Q: The target is the ribonuclease P protein component from a Spirochaetaceae bacterium: MRRSLTRHERLRGRQDIENVFHRGSAYRCRGLAMKCSENGLTWSRVLVVSPRSVGKAVRRNRLRRIGKEIFRTIKYAVCDGYDFVFVVYPGDYSFGARRQQFIRVLSDANLLTIL

The starting design is an antibody Fv: VH: QVQLPESGPRLVKPSETLSLTCSVSGESIFDGRAAATWIRQHPGKGLEWIGNILPPDLIGYSPSLKTRLTISIDTSKNQFYLRLNSATAADTAVYYCARLTRVRNSSGFNVWVMGVWGQGTTVTVSS VL: DIVMTQSPLSLPVTPGEPASISCRSSQSLDAGNGLSRLDWYLQKPGQSPQLLIYLASNRFSGVPDRFSGSGSGTYFTLKISRVEAEDVGVYYCMQSLQTPHTFGQGTKVEIK

The predicted pose of the binder on its target:
């Protein structure tokens, strides 16, 4: 049984988000982009977004929910102390394929402790 | 408390598949957070990492073995598995199963470490 | 692959005296936030390896306080403040920053 991201695990503040964009490292694969930066905490925080070009709010919200659920399934393998922004792009991807996209970008960043 | 006996054939013929089982006792692995590592030690040599699994599907393989290697789990049997296809004499080693344990350091960071090891099983690949 | 190089490879010791083992990596093991992905293991004669130190300097549960680890970047040290007879065996450093995870060649500690 998995729980939703806790309040502490959400990246919310405008300045914290801007710090990821200014100081963060960028990683990408087909269907997903990630920015990440050290946050000075002992836990990691995540923001999942979808591109505005997706259009309708319902579709963007679905992409965000998918990305959040994927992160919950792997978060205990993800390094602590980082802020993440994930941009989930539209496409005909299964849940499993999108999960592999997340694993790919986190692995490229050396931020999956088990891999 | 937690024990990780490795088992499987001690002698494997070249070109055949090396298959090992790591049986976990003293705790359950069905909650999806039990993680394991396979390590081997060649005769008179040091340690070599083979791969990790965090169930059901977070798996890392040594690149040098990846094309021949499968690591898997059966949570109903509380077991981890190693299969290495197309065995050669270079695969002769003691094979260890290690449990990845999540620990918290003094500064509050969590990390996975190989905290519990099996006794090891010797596999010889020979004609 | 990150190459791990230990020194010395053989370390004869006298019980009660200090001992020191070094480990050098071919690239930085810095994982951010002041953390280094460097662990130390001991393999006693006829036994499986056991974890001593994780994240360069943290003693694993049950490890005596005579063992300490230090270092960052590419250079790390394991120290035994007062060697005891049960400390004999082969000591390995290991990096877990990148796959494949890699070990040093080992340092054999034995009573002289």
């Amino acid at each position: 049984m998995r729980r939703s991201l806790t309040r502490h695990e959400r990246l919310r503040g405008r300045q914290d988000i801007e710090n990821v964009f200014h100081r963060g490292s960028a990683y990408r694969c087909r269907g997903l982009a990630m920015k990440c930066s050290e946050n000075g905490l002992t836990w990691s925080r995540v923001l999942v977004v979808s591109p505005r070009s997706v259009g309708k709010a319902v579709r963007r919200n679905r992409l965000r929910r998918i990305g959040k659920e994927i992160f919950r399934t792997i978060k205990y393998a993800v390094c602590d102390g980082y802020d993440f922004v994930f941009v989930v792009y539209p496409g005909d991807y299964s849940f499993g394929a999108r999960r592999q996209q997340f694993i790919r970008v986190l692995s490229d960043a050396n931020l999956l402790t088990i891999l | 408390q937690v024990q990780l006996p490795e088992s499987g054939p001690r002698l494997v013929k070249p070109s055949e598949t090396l298959s090992l089982t790591c049986s976990v006792s003293g705790e359950s692995i069905f909650d999806g957070r039990a993680a394991a590592t396979w390590i081997r030690q060649h005769p008179g040599k040091g340690l070599e990492w083979i791969g990790n699994i965090l169930p059901p599907d977070l798996i890392g393989y040594s690149p040098s073995l990846k094309t021949r290697l499968t690591i898997s789990i059966d949570t109903s049997k509380n077991q981890f598995y190693l299969r290495l296809n197309s065995a050669t004499a270079a695969d002769t080693a003691v094979y260890y199963c290690a449990r990845l344990t999540r620990v918290r350091n003094s500064s509050g960071f969590n990390v996975w470490v190989m905290g519990v090891w099996g006794q090891g099983t010797t596999v010889t690949v020979s004609s | 692959d990150i190459v791990m190089t230990q020194s010395p490879l053989s370390l004869p010791v006298t019980p009660g005296e200090p001992a020191s083992i070094s480990c050098r990596s071919s690239q930085s093991l810095d994982a951010g936030n002041g953390l280094s992905r460097l662990d130390w293991y001991l393999q006693k004669p006829g036994q499986s390896p056991q974890l001593l130190i994780y994240l360069a300097s943290n003693r694993f549960s049950g490890v005596p306080d005579r063992f300490s680890g230090s270092g960052s970047g590419t250079y790390f040290t394991l120290k035994i403040s007062r060697v005891e007879a049960e400390d004999v065996g082969v000591y390995y450093c290991m990096q877990s920053l990148q796959t494949p995870h890699t070990f040093g060649q080992g340092t054999k500690v034995e009573i002289k």

With the heavy chain (HC) and light chain (LC) each numbered sequentially, and residues without a chain label belonging to the target, how does the antibody sit?

A: In CDR-H2, HC Leu54 and HC Leu58 cover a hydrophobic patch around Tyr76, Ala77 and Ile103, while HC Asp57 pairs with Arg99. CDR-H3 meets Thr42, Asp80, Tyr76 and Ile114. The LC reaches Glu38, Gly81, Tyr82 and the target's C-terminal tail. All structures and outcomes here are computed, and only experiments could confirm them.

Q: What happens with HC N52R, HC G108L and LC L97Y?

A: This candidate ranks far worse than the start. HC Asn52 in CDR-H2 originally hydrogen-bonds to the Ile114 backbone, while HC Gly108 in CDR-H3 grazes Thr42 and LC Leu97 in CDR-L3 grazes Asn110. The larger replacements may crowd the interface, but there is no reliable model of the complex to check.

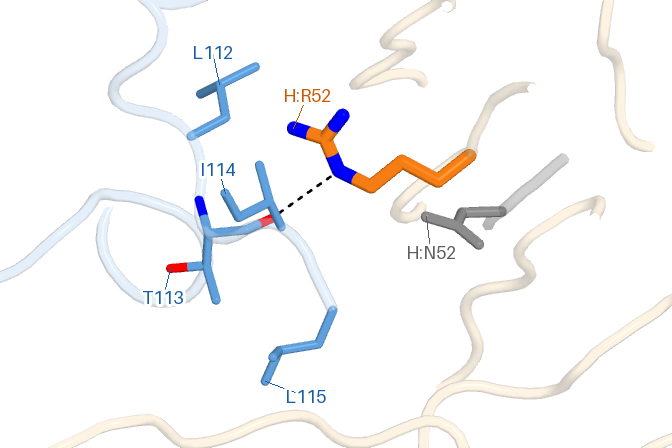
HC N52R is shown with the old side chain gray, the new one orange, and target Leu112, Thr113, Ile114 and Leu115 blue. Each close-up shows one of several predicted models, with close polar atoms joined by dashes; only those that persist from model to model count as bonds in the text.

Q: And HC G60P with HC G108A?

A: Predicted binding is greatly reduced, and the antibody's placement becomes uncertain. HC Gly60 in CDR-H2 only brushes Leu115, as HC Gly108 does Thr42, so the cost may lie in losing the backbone freedom of glycine.

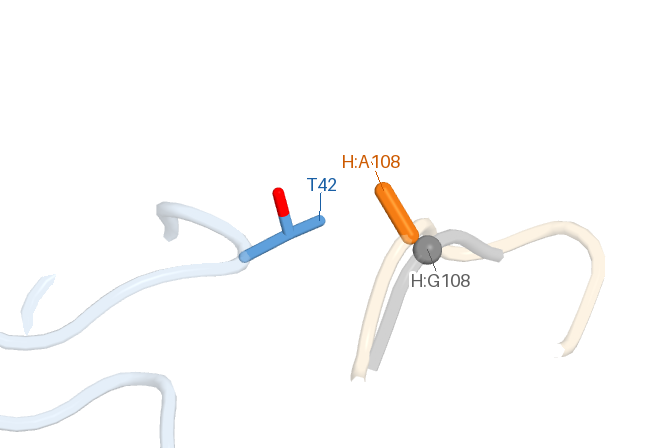
HC G108A appears near target Thr42, with the variant overlaid on the earlier design's pose.

Q: How about HC P55D and HC L100Y?

A: The pair is expected to help and becomes the current lead. In CDR-H2, HC Pro55 hardly reaches Tyr76, whereas aspartate hydrogen-bonds to it and forms a salt bridge with Arg99. HC Tyr100 in CDR-H3 rests on Ile114 as leucine does, and HC Asp57 gains a hydrogen bond to Gln100. Matching the target's positive charge is a plausible cause, though neither mutation is isolated.

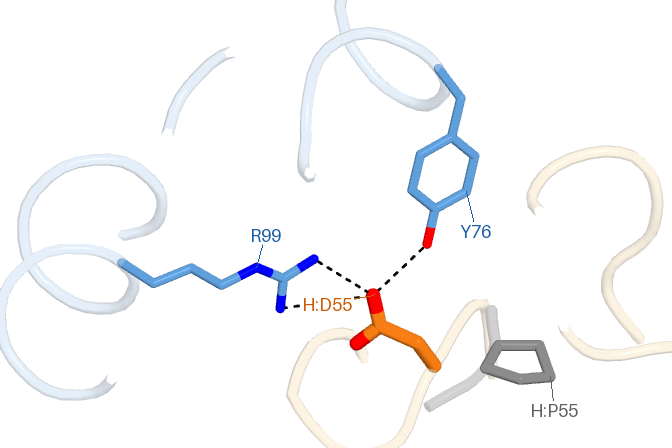
HC P55D is shown with target Tyr76 and Arg99.

Q: What do HC D57N and HC G108A do to that lead?

A: They are predicted to be strongly deleterious, with no dependable bound structure. HC Asp57 engages Arg99 and Gln100, and neutral asparagine cannot keep the salt bridge. Replacing the CDR-H3 glycine may also contribute.

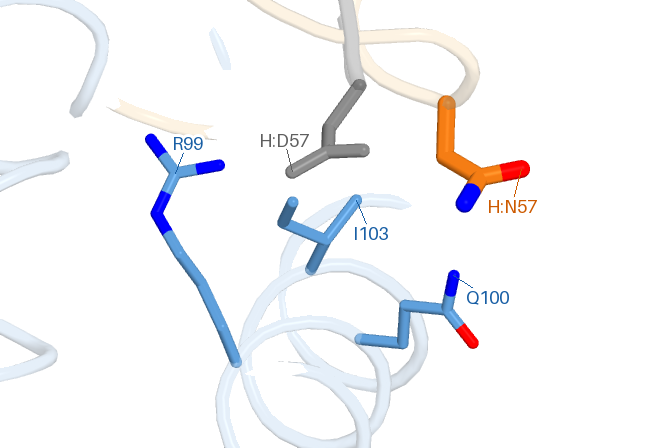
HC D57N is shown with target Arg99, Gln100 and Ile103.

Q: What about HC G108S, HC F109I and LC R37K?

A: The candidate ranks far worse. In CDR-H3, HC Phe109 lies against Leu41, Thr42 and Asp80, and isoleucine loses Leu41, perhaps for lack of a broad ring. HC Ser108 still skims Thr42. In CDR-L1, LC Lys37 keeps arginine's faint contact with Thr113 but not Cys79. The HC Asp57 bond to Gln100 also disappears.

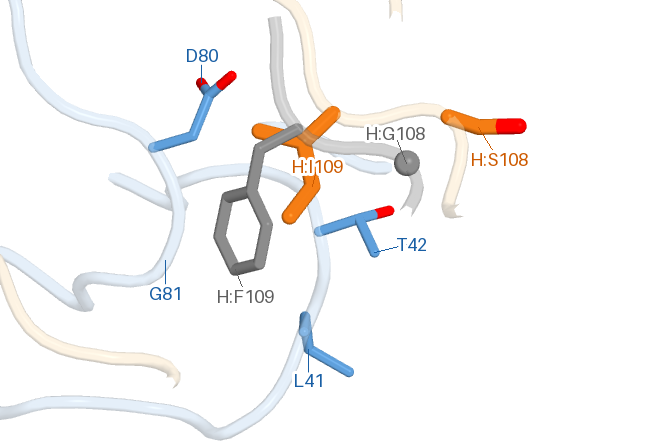
HC F109I and HC G108S appear with target Leu41, Thr42, Asp80 and Gly81.

Q: How do HC D55F, HC Y100T and HC F109R fare?

A: They are expected to hurt badly, and no trustworthy arrangement emerges. The mutations remove the HC Asp55 carboxylate that holds Tyr76 and Arg99, shrink the side chain against Ile114, and put a charge in place of the ring beside Thr42. Any of these could be responsible.

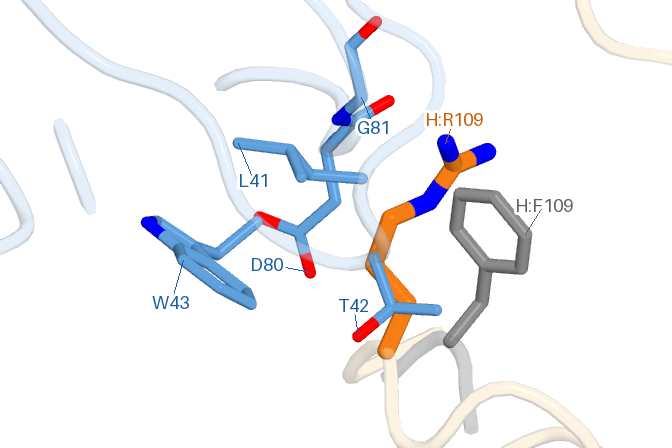
HC F109R, overlaid on the earlier design's pose, is shown with target Leu41, Thr42, Trp43 and Asp80.

Q: And HC D57L, HC G108S and LC N33D?

A: Predicted binding is sharply reduced, and the new contacts cannot be assigned. Leucine cannot reproduce the polar bonds of HC Asp57. LC Asn33 in CDR-L1 hydrogen-bonds with Glu38 and the Gly81 backbone, so an aspartate there might be repelled by Glu38.

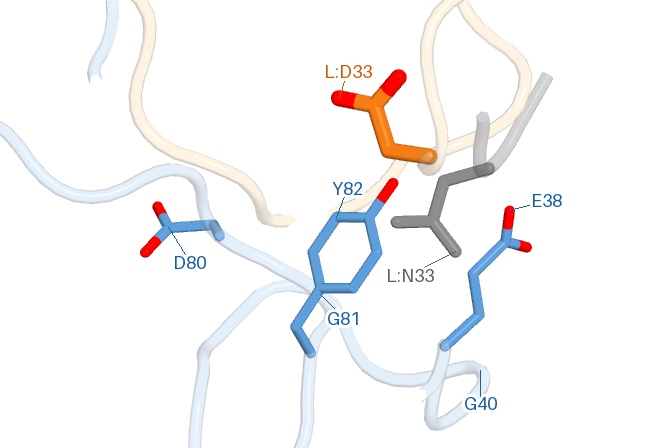
LC N33D, overlaid on the earlier design's pose, appears with target Glu38, Asp80, Gly81 and Tyr82.

Q: What comes of HC L58F, HC I59G and LC G32K?

A: Together they rank far worse. In CDR-H2, HC Phe58 keeps Ile103 and Leu115 but trades Tyr76 for Ala77, while HC position 59 stays marginal to Leu115. LC Lys32 in CDR-L1 adds only glancing contacts around Asn110. Hydrogen bonds from LC Asn33 to Glu38 and LC His101 to Ile114 vanish, and HC Arg33 nears the like-charged Arg2, suggesting a wider disturbance.

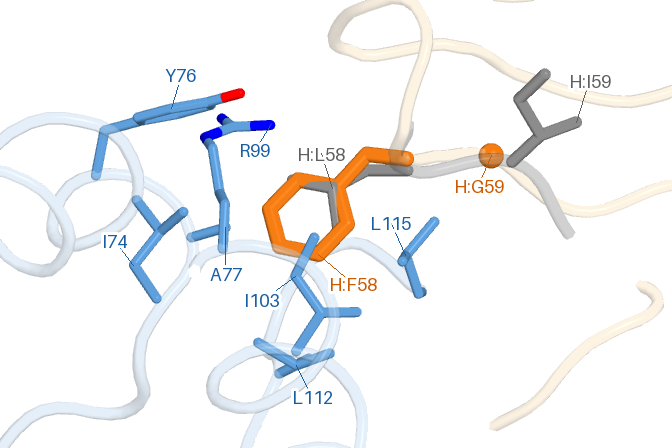
HC L58F and HC I59G are shown with target Tyr76, Ala77, Ile103 and Leu115.

Q: What about HC L58T with HC I59L?

A: This is expected to hurt. HC Thr58 gains hydrogen bonds to Arg99 and Gln100 but gives up leucine's contact with Tyr76, and HC Leu59 remains peripheral. Meanwhile HC Asp55 loses its bond to Tyr76 and HC Asp57 its salt bridge. The new polar contacts seem not to repay those losses.

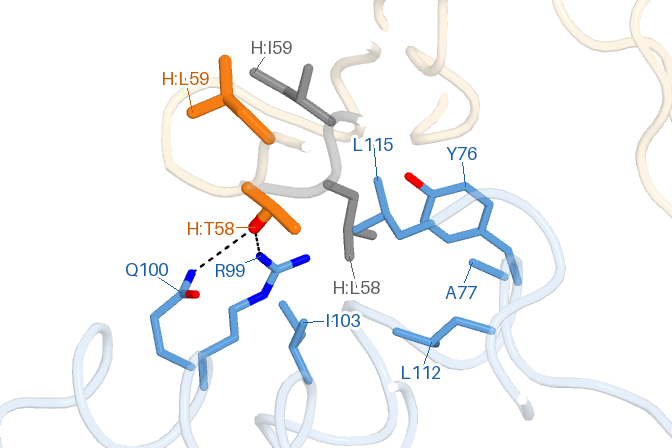
HC L58T and HC I59L appear with target Tyr76, Arg99, Gln100 and Ile103.

Q: How do HC G32D, HC T101S and LC S36K compare?

A: Predicted binding is improved, making this the current lead. The positions lie in CDR-H1, CDR-H3 and CDR-L1 respectively. HC Gly32 grazes Tyr76 beforehand, but none of the new residues touches the target consistently. LC Asn33 gains a hydrogen bond to the Asp80 backbone; otherwise the contacts leave the gain unexplained.

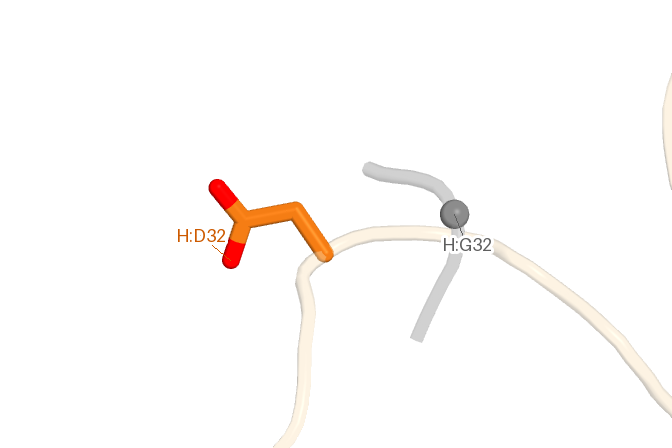
HC G32D is shown with the old binder overlaid on the new pose and no target residue close enough to draw.

Q: And HC Y100S with HC W112Y?

A: These CDR-H3 mutations are predicted to be highly deleterious. HC Trp112 lies against Tyr76 and hydrogen-bonds to its backbone; tyrosine keeps the bond but leans on Ile114 instead. HC position 100 has no lasting contact in either model, and LC His101 loses its bond to Ile114. The smaller side chains may fill the interface less well.

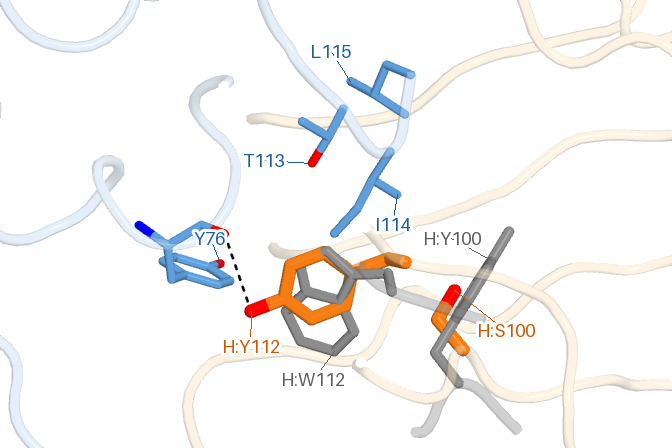
HC W112Y and HC Y100S appear with target Tyr76, Thr113, Ile114 and Leu115.

Q: What do HC F109L and LC G32N give?

A: The candidate ranks far worse. HC Leu109 retains the contacts with Thr42 and Asp80, and LC Asn32 forms hydrogen bonds to Tyr82 and Ala109 that glycine lacks. However, HC Asp57 releases Gln100 and LC Asn33 releases Asp80. This exchange does not clearly account for so large a drop.

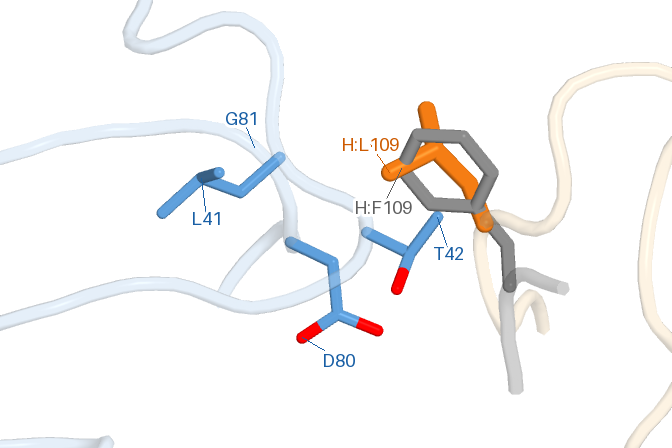
HC F109L is shown with target Leu41, Thr42, Asp80 and Gly81.

Q: How about HC A36S and LC A31Q?

A: They are predicted to be beneficial and join the current lead. HC position 36 in CDR-H1 has no regular target contact either way. In CDR-L1, the longer LC Gln31 lightly reaches Cys79, Tyr82, Asn110 and Leu111, unlike alanine. The LC Leu97 backbone gains a bond to Asn110 and HC Trp112 meets Thr113, though bonds to the Tyr76 and Ile114 backbones are lost. The benefit may come from a small resettling.

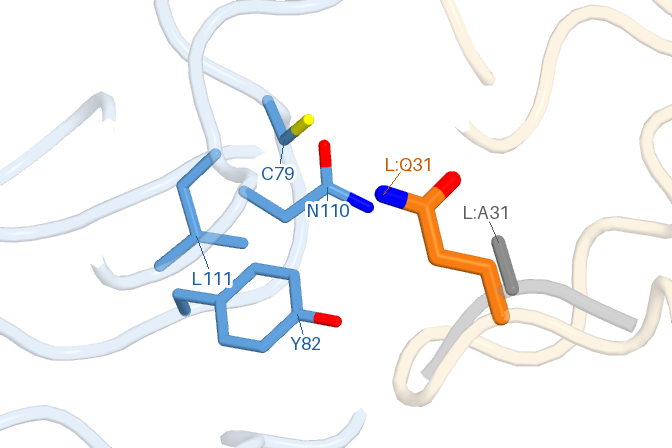
LC A31Q appears with target Cys79, Tyr82, Asn110 and Leu111.

Q: What happens with HC L58I and HC F109R?

A: Predicted binding is reduced. HC Ile58 keeps leucine's partners, while HC Arg109 retains Thr42 but loses Asp80, forming no salt bridge despite the opposite charge. Backbone hydrogen bonds from LC Asn33 to Tyr82 and LC Leu97 to Asn110 also go. A flexible, charged side chain may suit this surface less than a ring.

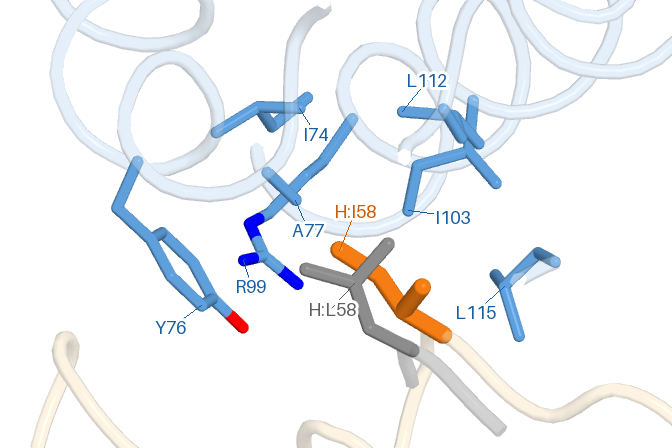
HC L58I is shown with target Tyr76, Ile103 and Leu115.

Q: And HC D32M, HC W112Y and LC Q31I?

A: They are expected to hurt greatly. In the current lead, HC Asp32 now pairs with Arg3 and rests on Tyr76, whereas methionine merely brushes Met1. HC Tyr112 keeps Ile114 but loses Tyr76 and Thr113. LC Ile31 gains a backbone bond to Tyr82, apparently too little to offset the lost charge pair and packing.

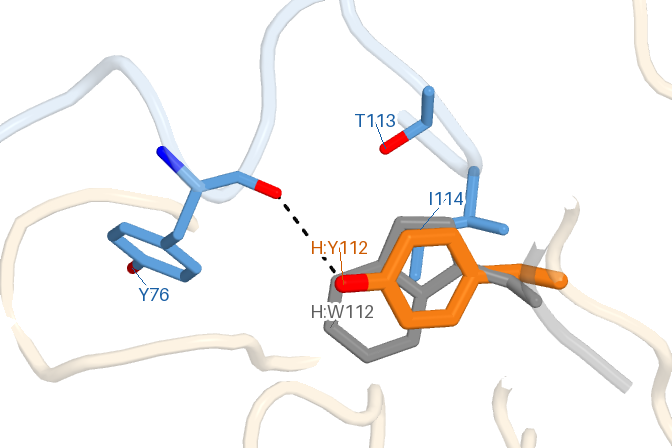
HC W112Y appears with target Tyr76, Thr113 and Ile114.

Q: What about HC I29V, HC S107K and LC D30L?

A: This candidate ranks better and takes over as the current lead. HC position 29 in CDR-H1 and LC position 30 in CDR-L1 lack stable contacts before and after, and HC Lys107 in CDR-H3 skims Thr42 just as serine does. HC Leu58 gains Leu112, and the HC Asn110 backbone bonds to Asp80 again, so the effect is probably indirect.

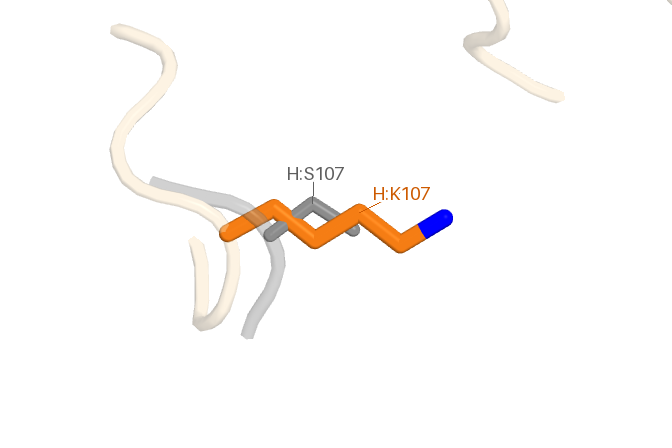
HC S107K is shown with no target residue near enough to draw.

Q: How do HC W112S, LC N33Y and LC R37H fare?

A: Predicted binding is much reduced. LC Tyr33 replaces asparagine's bonds to Asp80 and Tyr82 with a broad network involving Glu38, Asn39, Gly40 and Gly81, while LC His37 only grazes Thr113. But HC Ser112 keeps just a trace of tryptophan's contacts, at Ile114, and HC Asp57 loses Arg99 and Gln100. Those losses seem to outweigh the LC gains.

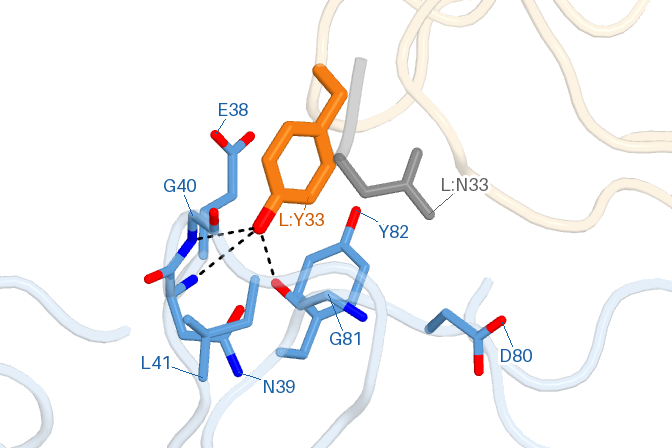
LC N33Y appears with target Glu38, Asn39, Gly40, Gly81 and Tyr82.

Q: Which design is best overall?

A: The current lead, which ranks far better than the start and has a confidently predicted interface. It carries I29V, G32D, A36S, P55D, L100Y, T101S and S107K on the HC, and D30L, A31Q and S36K on the LC.

Its sequence is: VH: QVQLPESGPRLVKPSETLSLTCSVSGESVFDDRAASTWIRQHPGKGLEWIGNILDPDLIGYSPSLKTRLTISIDTSKNQFYLRLNSATAADTAVYYCARYSRVRNSKGFNVWVMGVWGQGTTVTVSS VL: DIVMTQSPLSLPVTPGEPASISCRSSQSLLQGNGLKRLDWYLQKPGQSPQLLIYLASNRFSGVPDRFSGSGSGTYFTLKISRVEAEDVGVYYCMQSLQTPHTFGQGTKVEIK

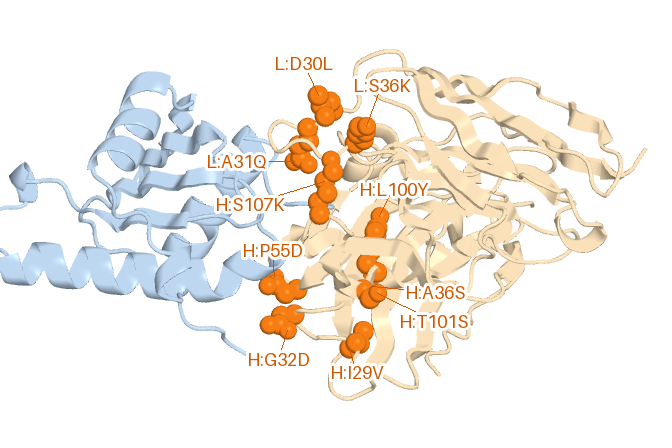
The final complex is shown with the target pale blue, the binder pale orange, and side chains that differ from the start as orange spheres.

Q: What does this target want from a binder?

A: The predictions favor hydrophobic cover bordered by acidic side chains. HC Leu54, HC Leu58, HC Tyr100 and HC Trp112 together cover Tyr76, Ile103 and the tail from Leu112 to Leu115, while HC Asp55 and HC Asp57 pair with Arg99. HC Phe109 lays a ring against Thr42 and Asp80. Compact polar residues supply hydrogen bonds, HC Asn52 to the Ile114 backbone and LC Asn33 to Asp80 and Tyr82.

They disfavor neutralizing those aspartates, shrinking HC Trp112, or replacing HC Leu58, HC Phe109, HC Gly108 or LC Gly32. Because the mutations come in groups, each preference is an inference. Overall, the models favor peripheral changes that preserve this core over new contacts made at its expense.